# Side-chain swaps in a minibinder against the Rtc5 TLDc domain

The target was the TLDc domain of Restriction of telomere capping protein 5 from Komagataella phaffii.

Target sequence: KLINEYSLAQLSTVLPLELCYSRLRKLYVGSESGFSMRSFESKCFNWNAPTITFISGHRITSKKTKRYLLFEEQFPRSRAAEDETGSDFDHANDDSARLTFAVFLNQHWKTSNKEPFGDSKTTIFQLSPRQAVFKSSTFRKDYCYFNTSGGGIGFGNEEPYLKNNTTKFRPGNVSLTIDSGLEFCVFRHLGKGGSFNPMVLEDDSIPVYEDRFVISDLEVWGCG

Starting binder: GDDDEEKKKKKKKIAKKAFKLTYDNFEYYYKRYKKKGNKKKAKLTIETYGEYFLRLIIFFKKR

Computed backbone of the complex, before any changes:
Amino acid sequence: KLINEYSLAQLSTVLPLELCYSRLRKLYVGSESGFSMRSFESKCFNWNAPTITFISGHRITSKKTKRYLLFEEQFPRSRAAEDETGSDFDHANDDSARLTFAVFLNQHWKTSNKEPFGDSKTTIFQLSPRQAVFKSSTFRKDYCYFNTSGGGIGFGNEEPYLKNNTTKFRPGNVSLTIDSGLEFCVFRHLGKGGSFNPMVLEDDSIPVYEDRFVISDLEVWGCG
Amino acid sequence: GDDDEEKKKKKKKIAKKAFKLTYDNFEYYYKRYKKKGNKKKAKLTIETYGEYFLRLIIFFKKR
């Protein structure tokens, strides 16, 4: 599972150690309860304390499947990087296509179809293939949404909207977006100005990139 | 007991992996900023990962 002694050690470098020692309660595991917004809701919404959400999967290598093309219509690729394909995301892809992210959310989960929720303690982490921390910023406050009208789950995003009966995502400059099927995830890293900052150690030439992956593991753990 | 010894070896192996990852990340940024001559970021890298190492030591001593 994504929670283990190793991943807790990685989180302990930036989270309060008390949160990392014990008292993590399993709330949701997608492979056990099903990858759906409804199962996520049924397992997580009764927990009235902070959570850590883990998202892991493999980088998308074929961009021609019908399901991905529909998702790409909802979330077009960023042209600000090199475009398309996968020639040039070296900074984010050193070893393998597998990526693992975690998000600490200091407020309880709730439906948020009109505006995002959360607070400035919300933090995005990358645990694999590179260790990185993306802290909240002062520029925007779009920390988290849970959109039951086809918008999925977003961290660092404005609420998605409908255009011609098609959901359109509005990701921030540093953001993590999960589609409503809990199948695809995009980590976007375009620089400052969103609700989360780039990693503090990135140099003046902050790399612009976007990681797109198929979710294989999605877990939520309660912090007690 | 044998079970206790096996758990200690497994825990030590996990700790070595966690420290290695943190060191590899430190080395990447430190060398990058040293090569660019960015003394401010090189110092920040030392301070950042120094704190991470201390937190890992505390984490594994308490678990």

All the structures and interface effects described here were predicted by computation, not measured.

## The binder's C-terminal end

The first mutant, F to I at position 60, made no real difference in the prediction. The binder's F60 had rested against target A9, whereas isoleucine only grazed target Y21. The aromatic ring seemed dispensable, although new contacts from binder Y28 to the target loop around F89 may have offset a loss. The starting design remained the parent.

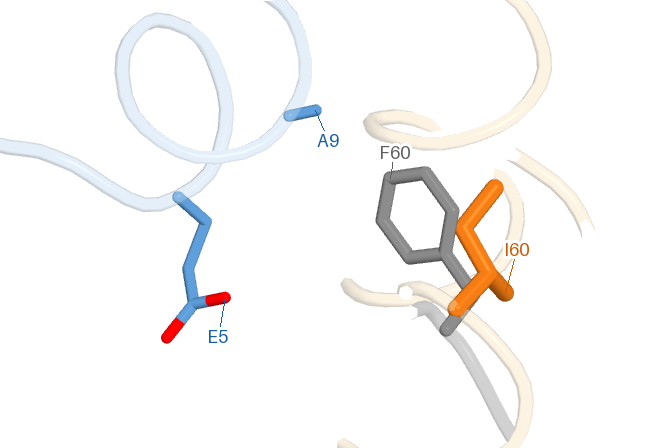
F to I at position 60, with the old side chain in gray, the new one in orange and target E5 and A9 in blue. Each close-up shows one of several predicted models, with close polar atoms joined by dashes; a bond that most other predictions lack is treated as absent in the text.

Swapping K to L at position 62 was predicted to be harmless, but brought no gain and was not kept. Both side chains lay against target Y21, suggesting that the contact used lysine's hydrocarbon stem and did not need its charge.

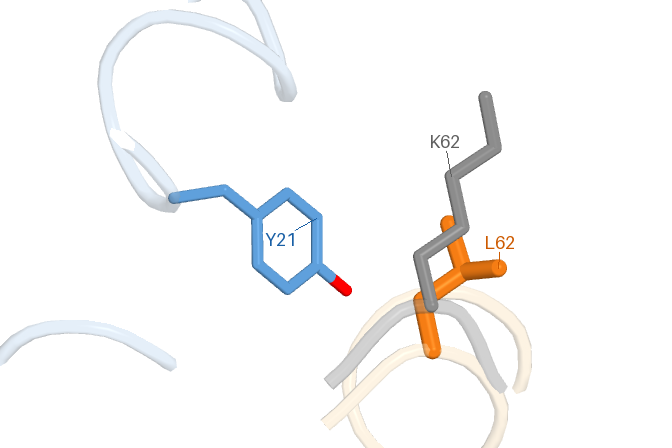
K to L at position 62, with target Y21.

## The face of the first helix

With N to Q at position 25, the modelled interaction got much stronger. Asparagine had only brushed target R130 and Q131. Glutamine packed against both, reached target F89 and hydrogen-bonded to the backbone of Q131, while binder Y29 gained a hydrogen bond to target R130. The extra methylene probably gave the same neutral amide the reach it needed for this loop. This mutant became the parent.

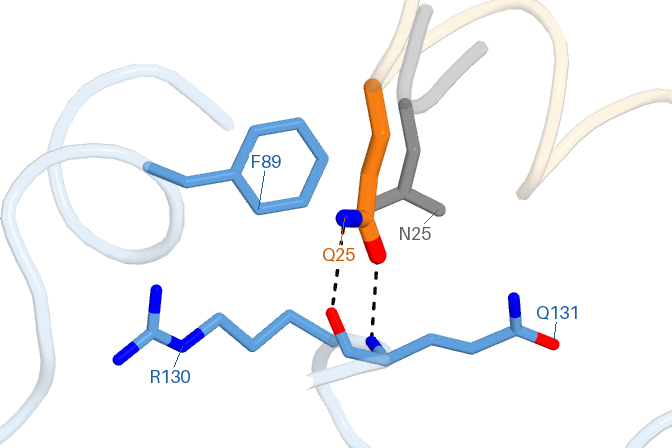
N to Q at position 25, with target F89, R130 and Q131.

K to F at position 17 came out far behind in the prediction. The binder's lysine had lain against target Y6, but the mutant could not be placed reliably on the target. A ring beside a tyrosine can look attractive on paper, and there were no trustworthy contacts to explain why this one fared badly.

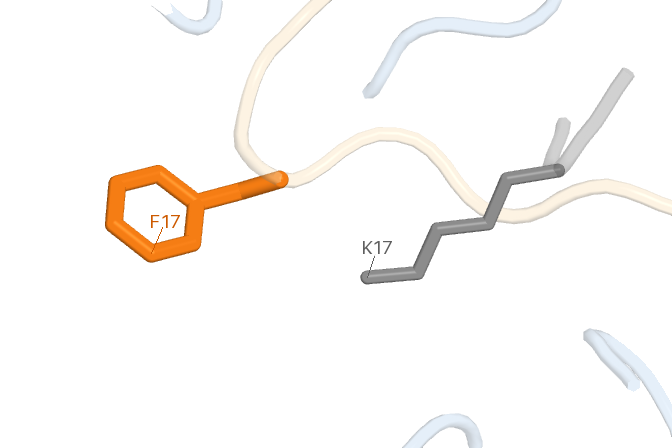
K to F at position 17, with the parent overlaid on the mutant's pose.

Changing Y to H at position 28 was expected to hurt badly. In the parent, this tyrosine leaned on target D88, F89 and A92; with histidine, the binding arrangement became uncertain. The smaller, more polar ring may have covered that patch poorly.

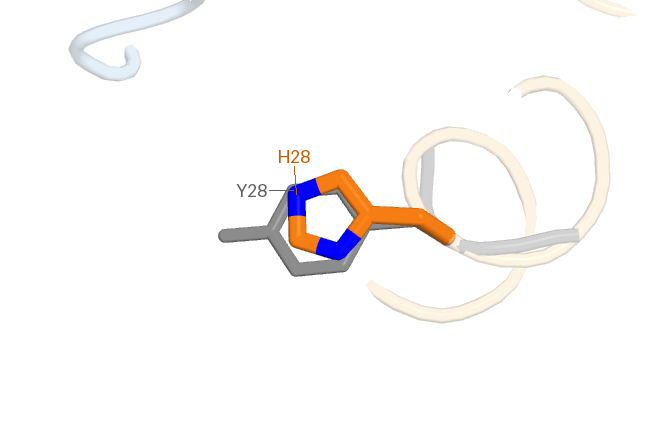
Y to H at position 28, with the parent superimposed on the mutant's pose.

Q to E at position 25 was predicted to be very harmful, and gave no dependable model of the complex. Glutamate has nearly the shape of glutamine, but is negatively charged and lacks the amide NH2. Either difference could have disrupted the hydrogen bond to the target's Q131 backbone. The parent kept K17, Y28 and Q25.

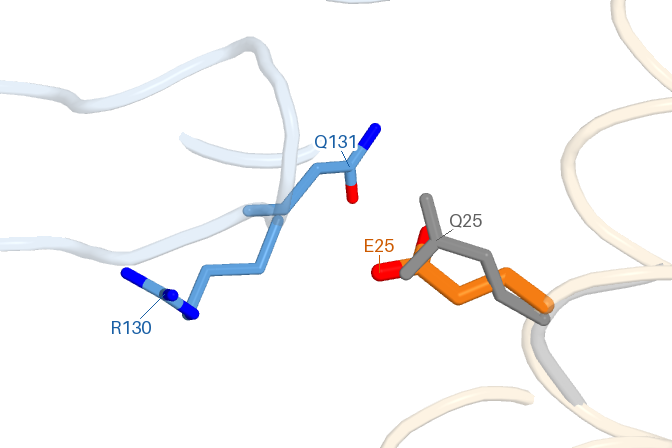
Q to E at position 25, with target R130 and Q131 and the parent overlaid on the mutant's pose.

## The second helix and position 25

The modelled interaction got weaker with L to M at position 44, and the swap was dropped. Leucine had packed against target L201, which methionine hardly reached, and binder Q25 and Y28 both lost contact with target F89. A branched side chain plausibly fitted this hydrophobic spot better than a flexible, unbranched one.

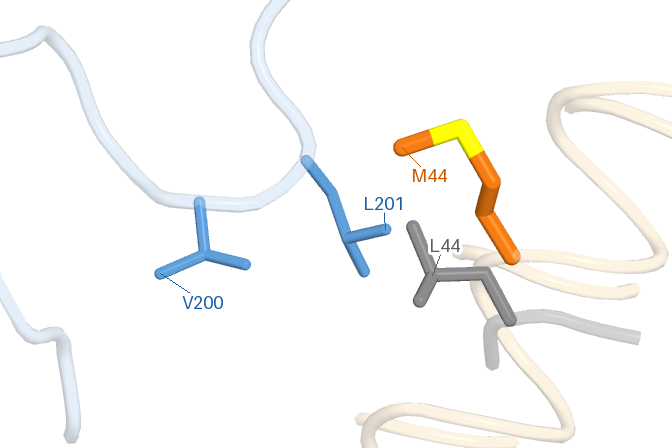
L to M at position 44, with target V200 and L201.

A double mutant, Q to F at position 25 and R to N at position 55, came out far behind in the prediction and was discarded. It removed the amide that bonded to target Q131, along with the long arginine that hydrogen-bonded to the target backbone at S12 and L15. No reliable placement emerged, and the blame could not be divided between the swaps.

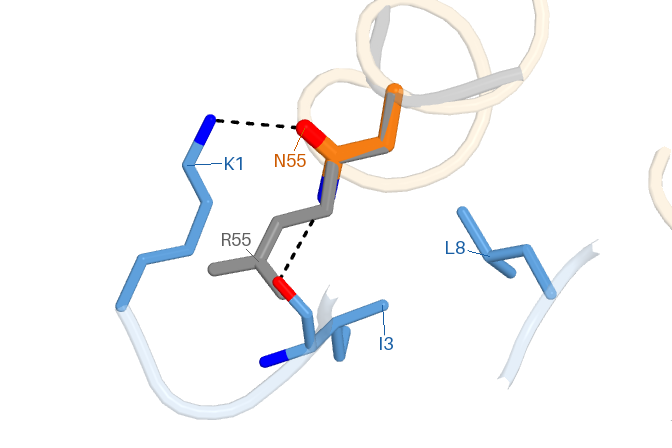
R to N at position 55, with target K1, I3 and L8 and the parent overlaid on the mutant's pose.

## The middle of the first helix

A to V at position 18 was predicted to be helpful. Alanine had touched only target Y6, while valine also reached target A9, so the added bulk may have filled space against the target helix. Other contacts shifted too: binder T22 gained a hydrogen bond to target Q131, and binder R55 gained one to the backbone of target T13. This mutant became the parent.

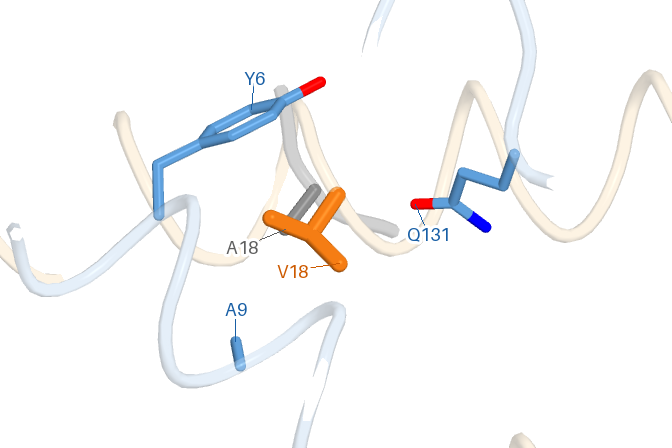
A to V at position 18, with target Y6, A9 and Q131.

Combining V to A at position 18 with T to V at position 22 came out ahead in the prediction. The restored alanine gave up target A9, and V22 merely skimmed target Q131, where threonine had made a hydrogen bond. Binder R55 regained its packing against target S12, but the contacts did not really explain the improvement.

This mutant became the parent. It differed from the earlier Q25 parent only at position 22, so valine there was favored over threonine when position 18 was alanine.

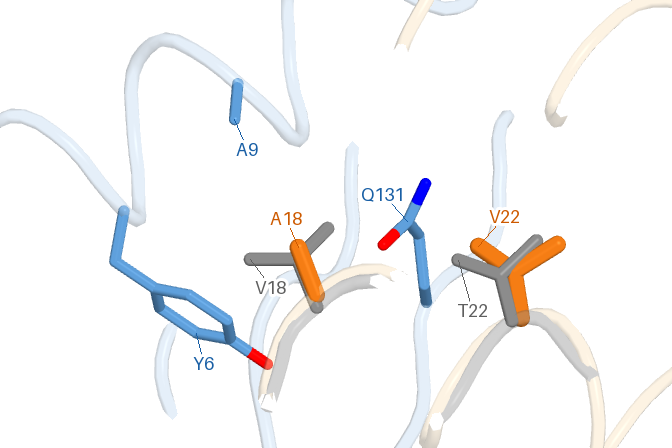
V to A at position 18 and T to V at position 22, with target Y6, A9 and Q131.

## Both helices and the tail

On this parent, K to L at position 62 left the modelled interaction essentially unchanged. Either residue again sat against target Y21. New hydrogen bonds from binder R32 and Y33 to target S205 brought no net benefit, and lysine stayed.

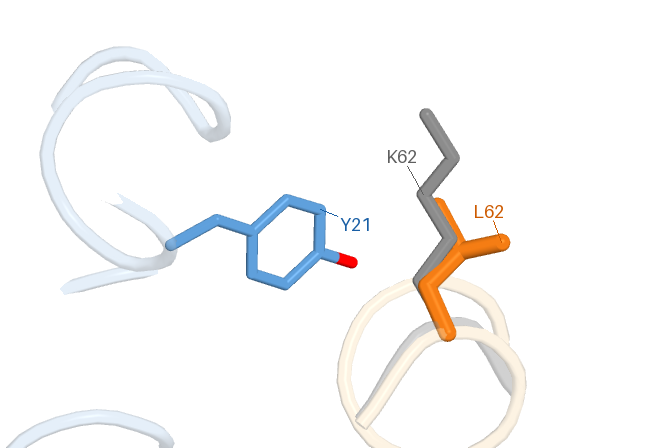
K to L at position 62, shown beside target Y21.

Together, I to T at position 14 and A to V at position 18 were expected to hurt considerably. Threonine still met target E5 and Y6, and valine again reached target A9, but binder L21, Q25 and Y28 all lost target F89. A smaller, more polar residue at 14 may have changed how the helix sat. However, V18 had helped alongside T22 and was never tried alone with V22, so neither swap could be singled out. Neither was kept.

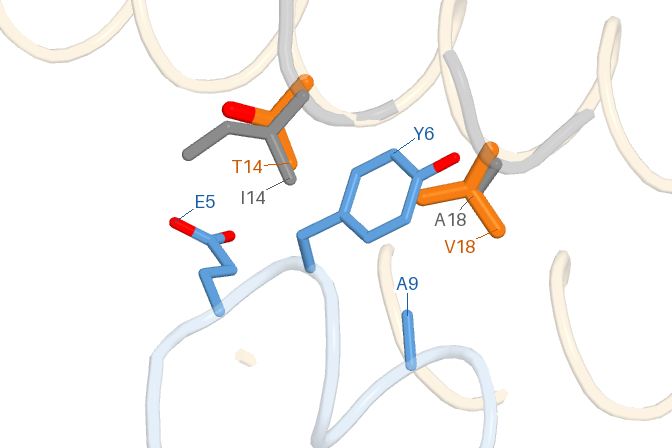
I to T at position 14 and A to V at position 18, with target E5, Y6 and A9.

Pairing Q to E at position 25 with Y to K at position 52 was predicted to be very harmful, and the parent stood. Binder Y52 had covered target T13 and V14, while the mutant had no convincing docked position. E25 alone had already caused a similar setback, so this result said little about lysine at 52.

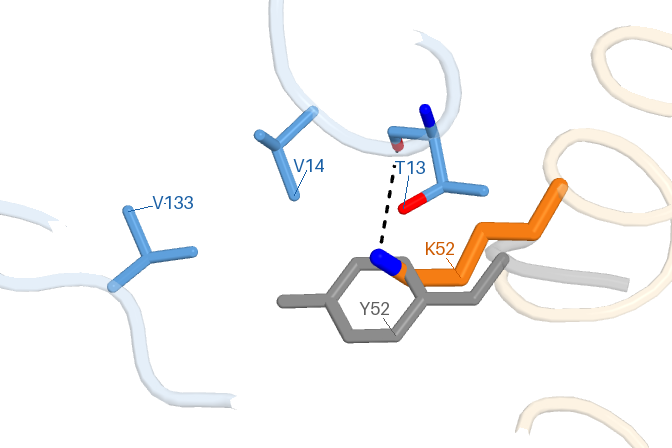
Y to K at position 52, with target T13, V14 and V133 and the parent overlaid on the mutant's pose.

R to Q at position 63 came out about level in the prediction and was not carried forward. Arginine had hydrogen-bonded to the backbone of target C20 and rested on target Y21, whereas glutamine made only glancing contact with target E5. Either these terminal contacts mattered little, or new hydrogen bonds from binder Y33 and N38 to target D204 compensated.

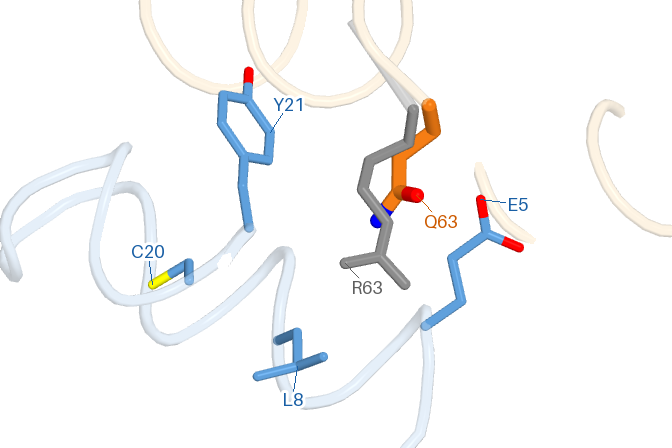
R to Q at position 63, with target E5, L8, C20 and Y21.

With K to E at position 12 and Q to N at position 25, the modelled interaction got much weaker, and both swaps were dropped. Position 12 had no consistent contact with the target in either form. N25 lost the backbone hydrogen bond to target Q131 and the packing against target F89 and R130. Since the opposite swap alone had helped so much, the shorter amide was the likelier cause, though the charge reversal could have contributed.

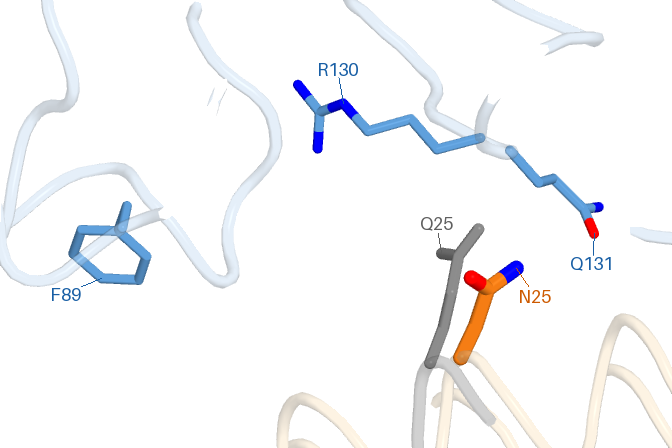
Q to N at position 25, with target F89, R130 and Q131.

## The whole interface

The best design carried N to Q at position 25 and T to V at position 22. It came out far ahead of the start in the prediction, with a confidently modelled interface.

Final binder: GDDDEEKKKKKKKIAKKAFKLVYDQFEYYYKRYKKKGNKKKAKLTIETYGEYFLRLIIFFKKR

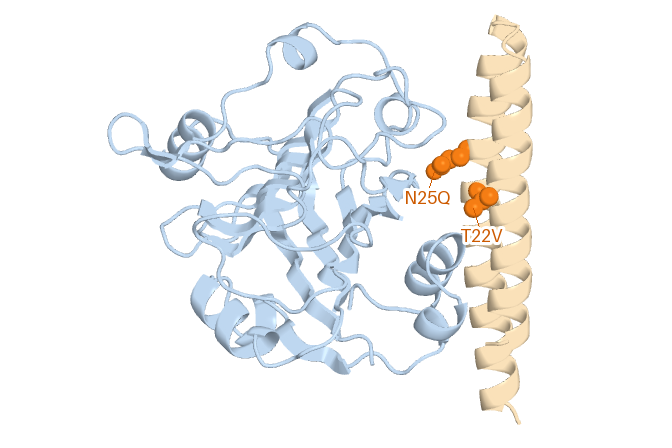
The final complex, with the target in pale blue, the binder in pale orange and the side chains that differ from the start as orange spheres.

Above all, the predictions favored glutamine at binder position 25: a neutral amide long enough to reach the target's Q131 backbone while packing against F89 and R130. On the same helix they favored valine at 22, tyrosine at 28 against target F89, and lysine at 17 against target Y6. The best design had alanine at 18, where valine helped only in the T22 background. On the second helix, leucine at 44 was preferred against target L201.

Other parts of the modelled interface were never changed on their own. Binder Y29, Y33 and Y49 met the target loop around L201, while Y52, L56 and F59 laid aromatic or aliphatic surface against the target's N-terminal helical region, and binder R55 hydrogen-bonded to its backbone. Binder positions 60, 62 and 63 tolerated the swaps tried, without gain.

The predictions argued against a shorter or acidic residue at 25, phenylalanine at 17, histidine at 28 and methionine at 44. Binder T14, F25, K52 and N55 appeared only in double mutants that fell far behind, so they remained suspect without being individually ruled out.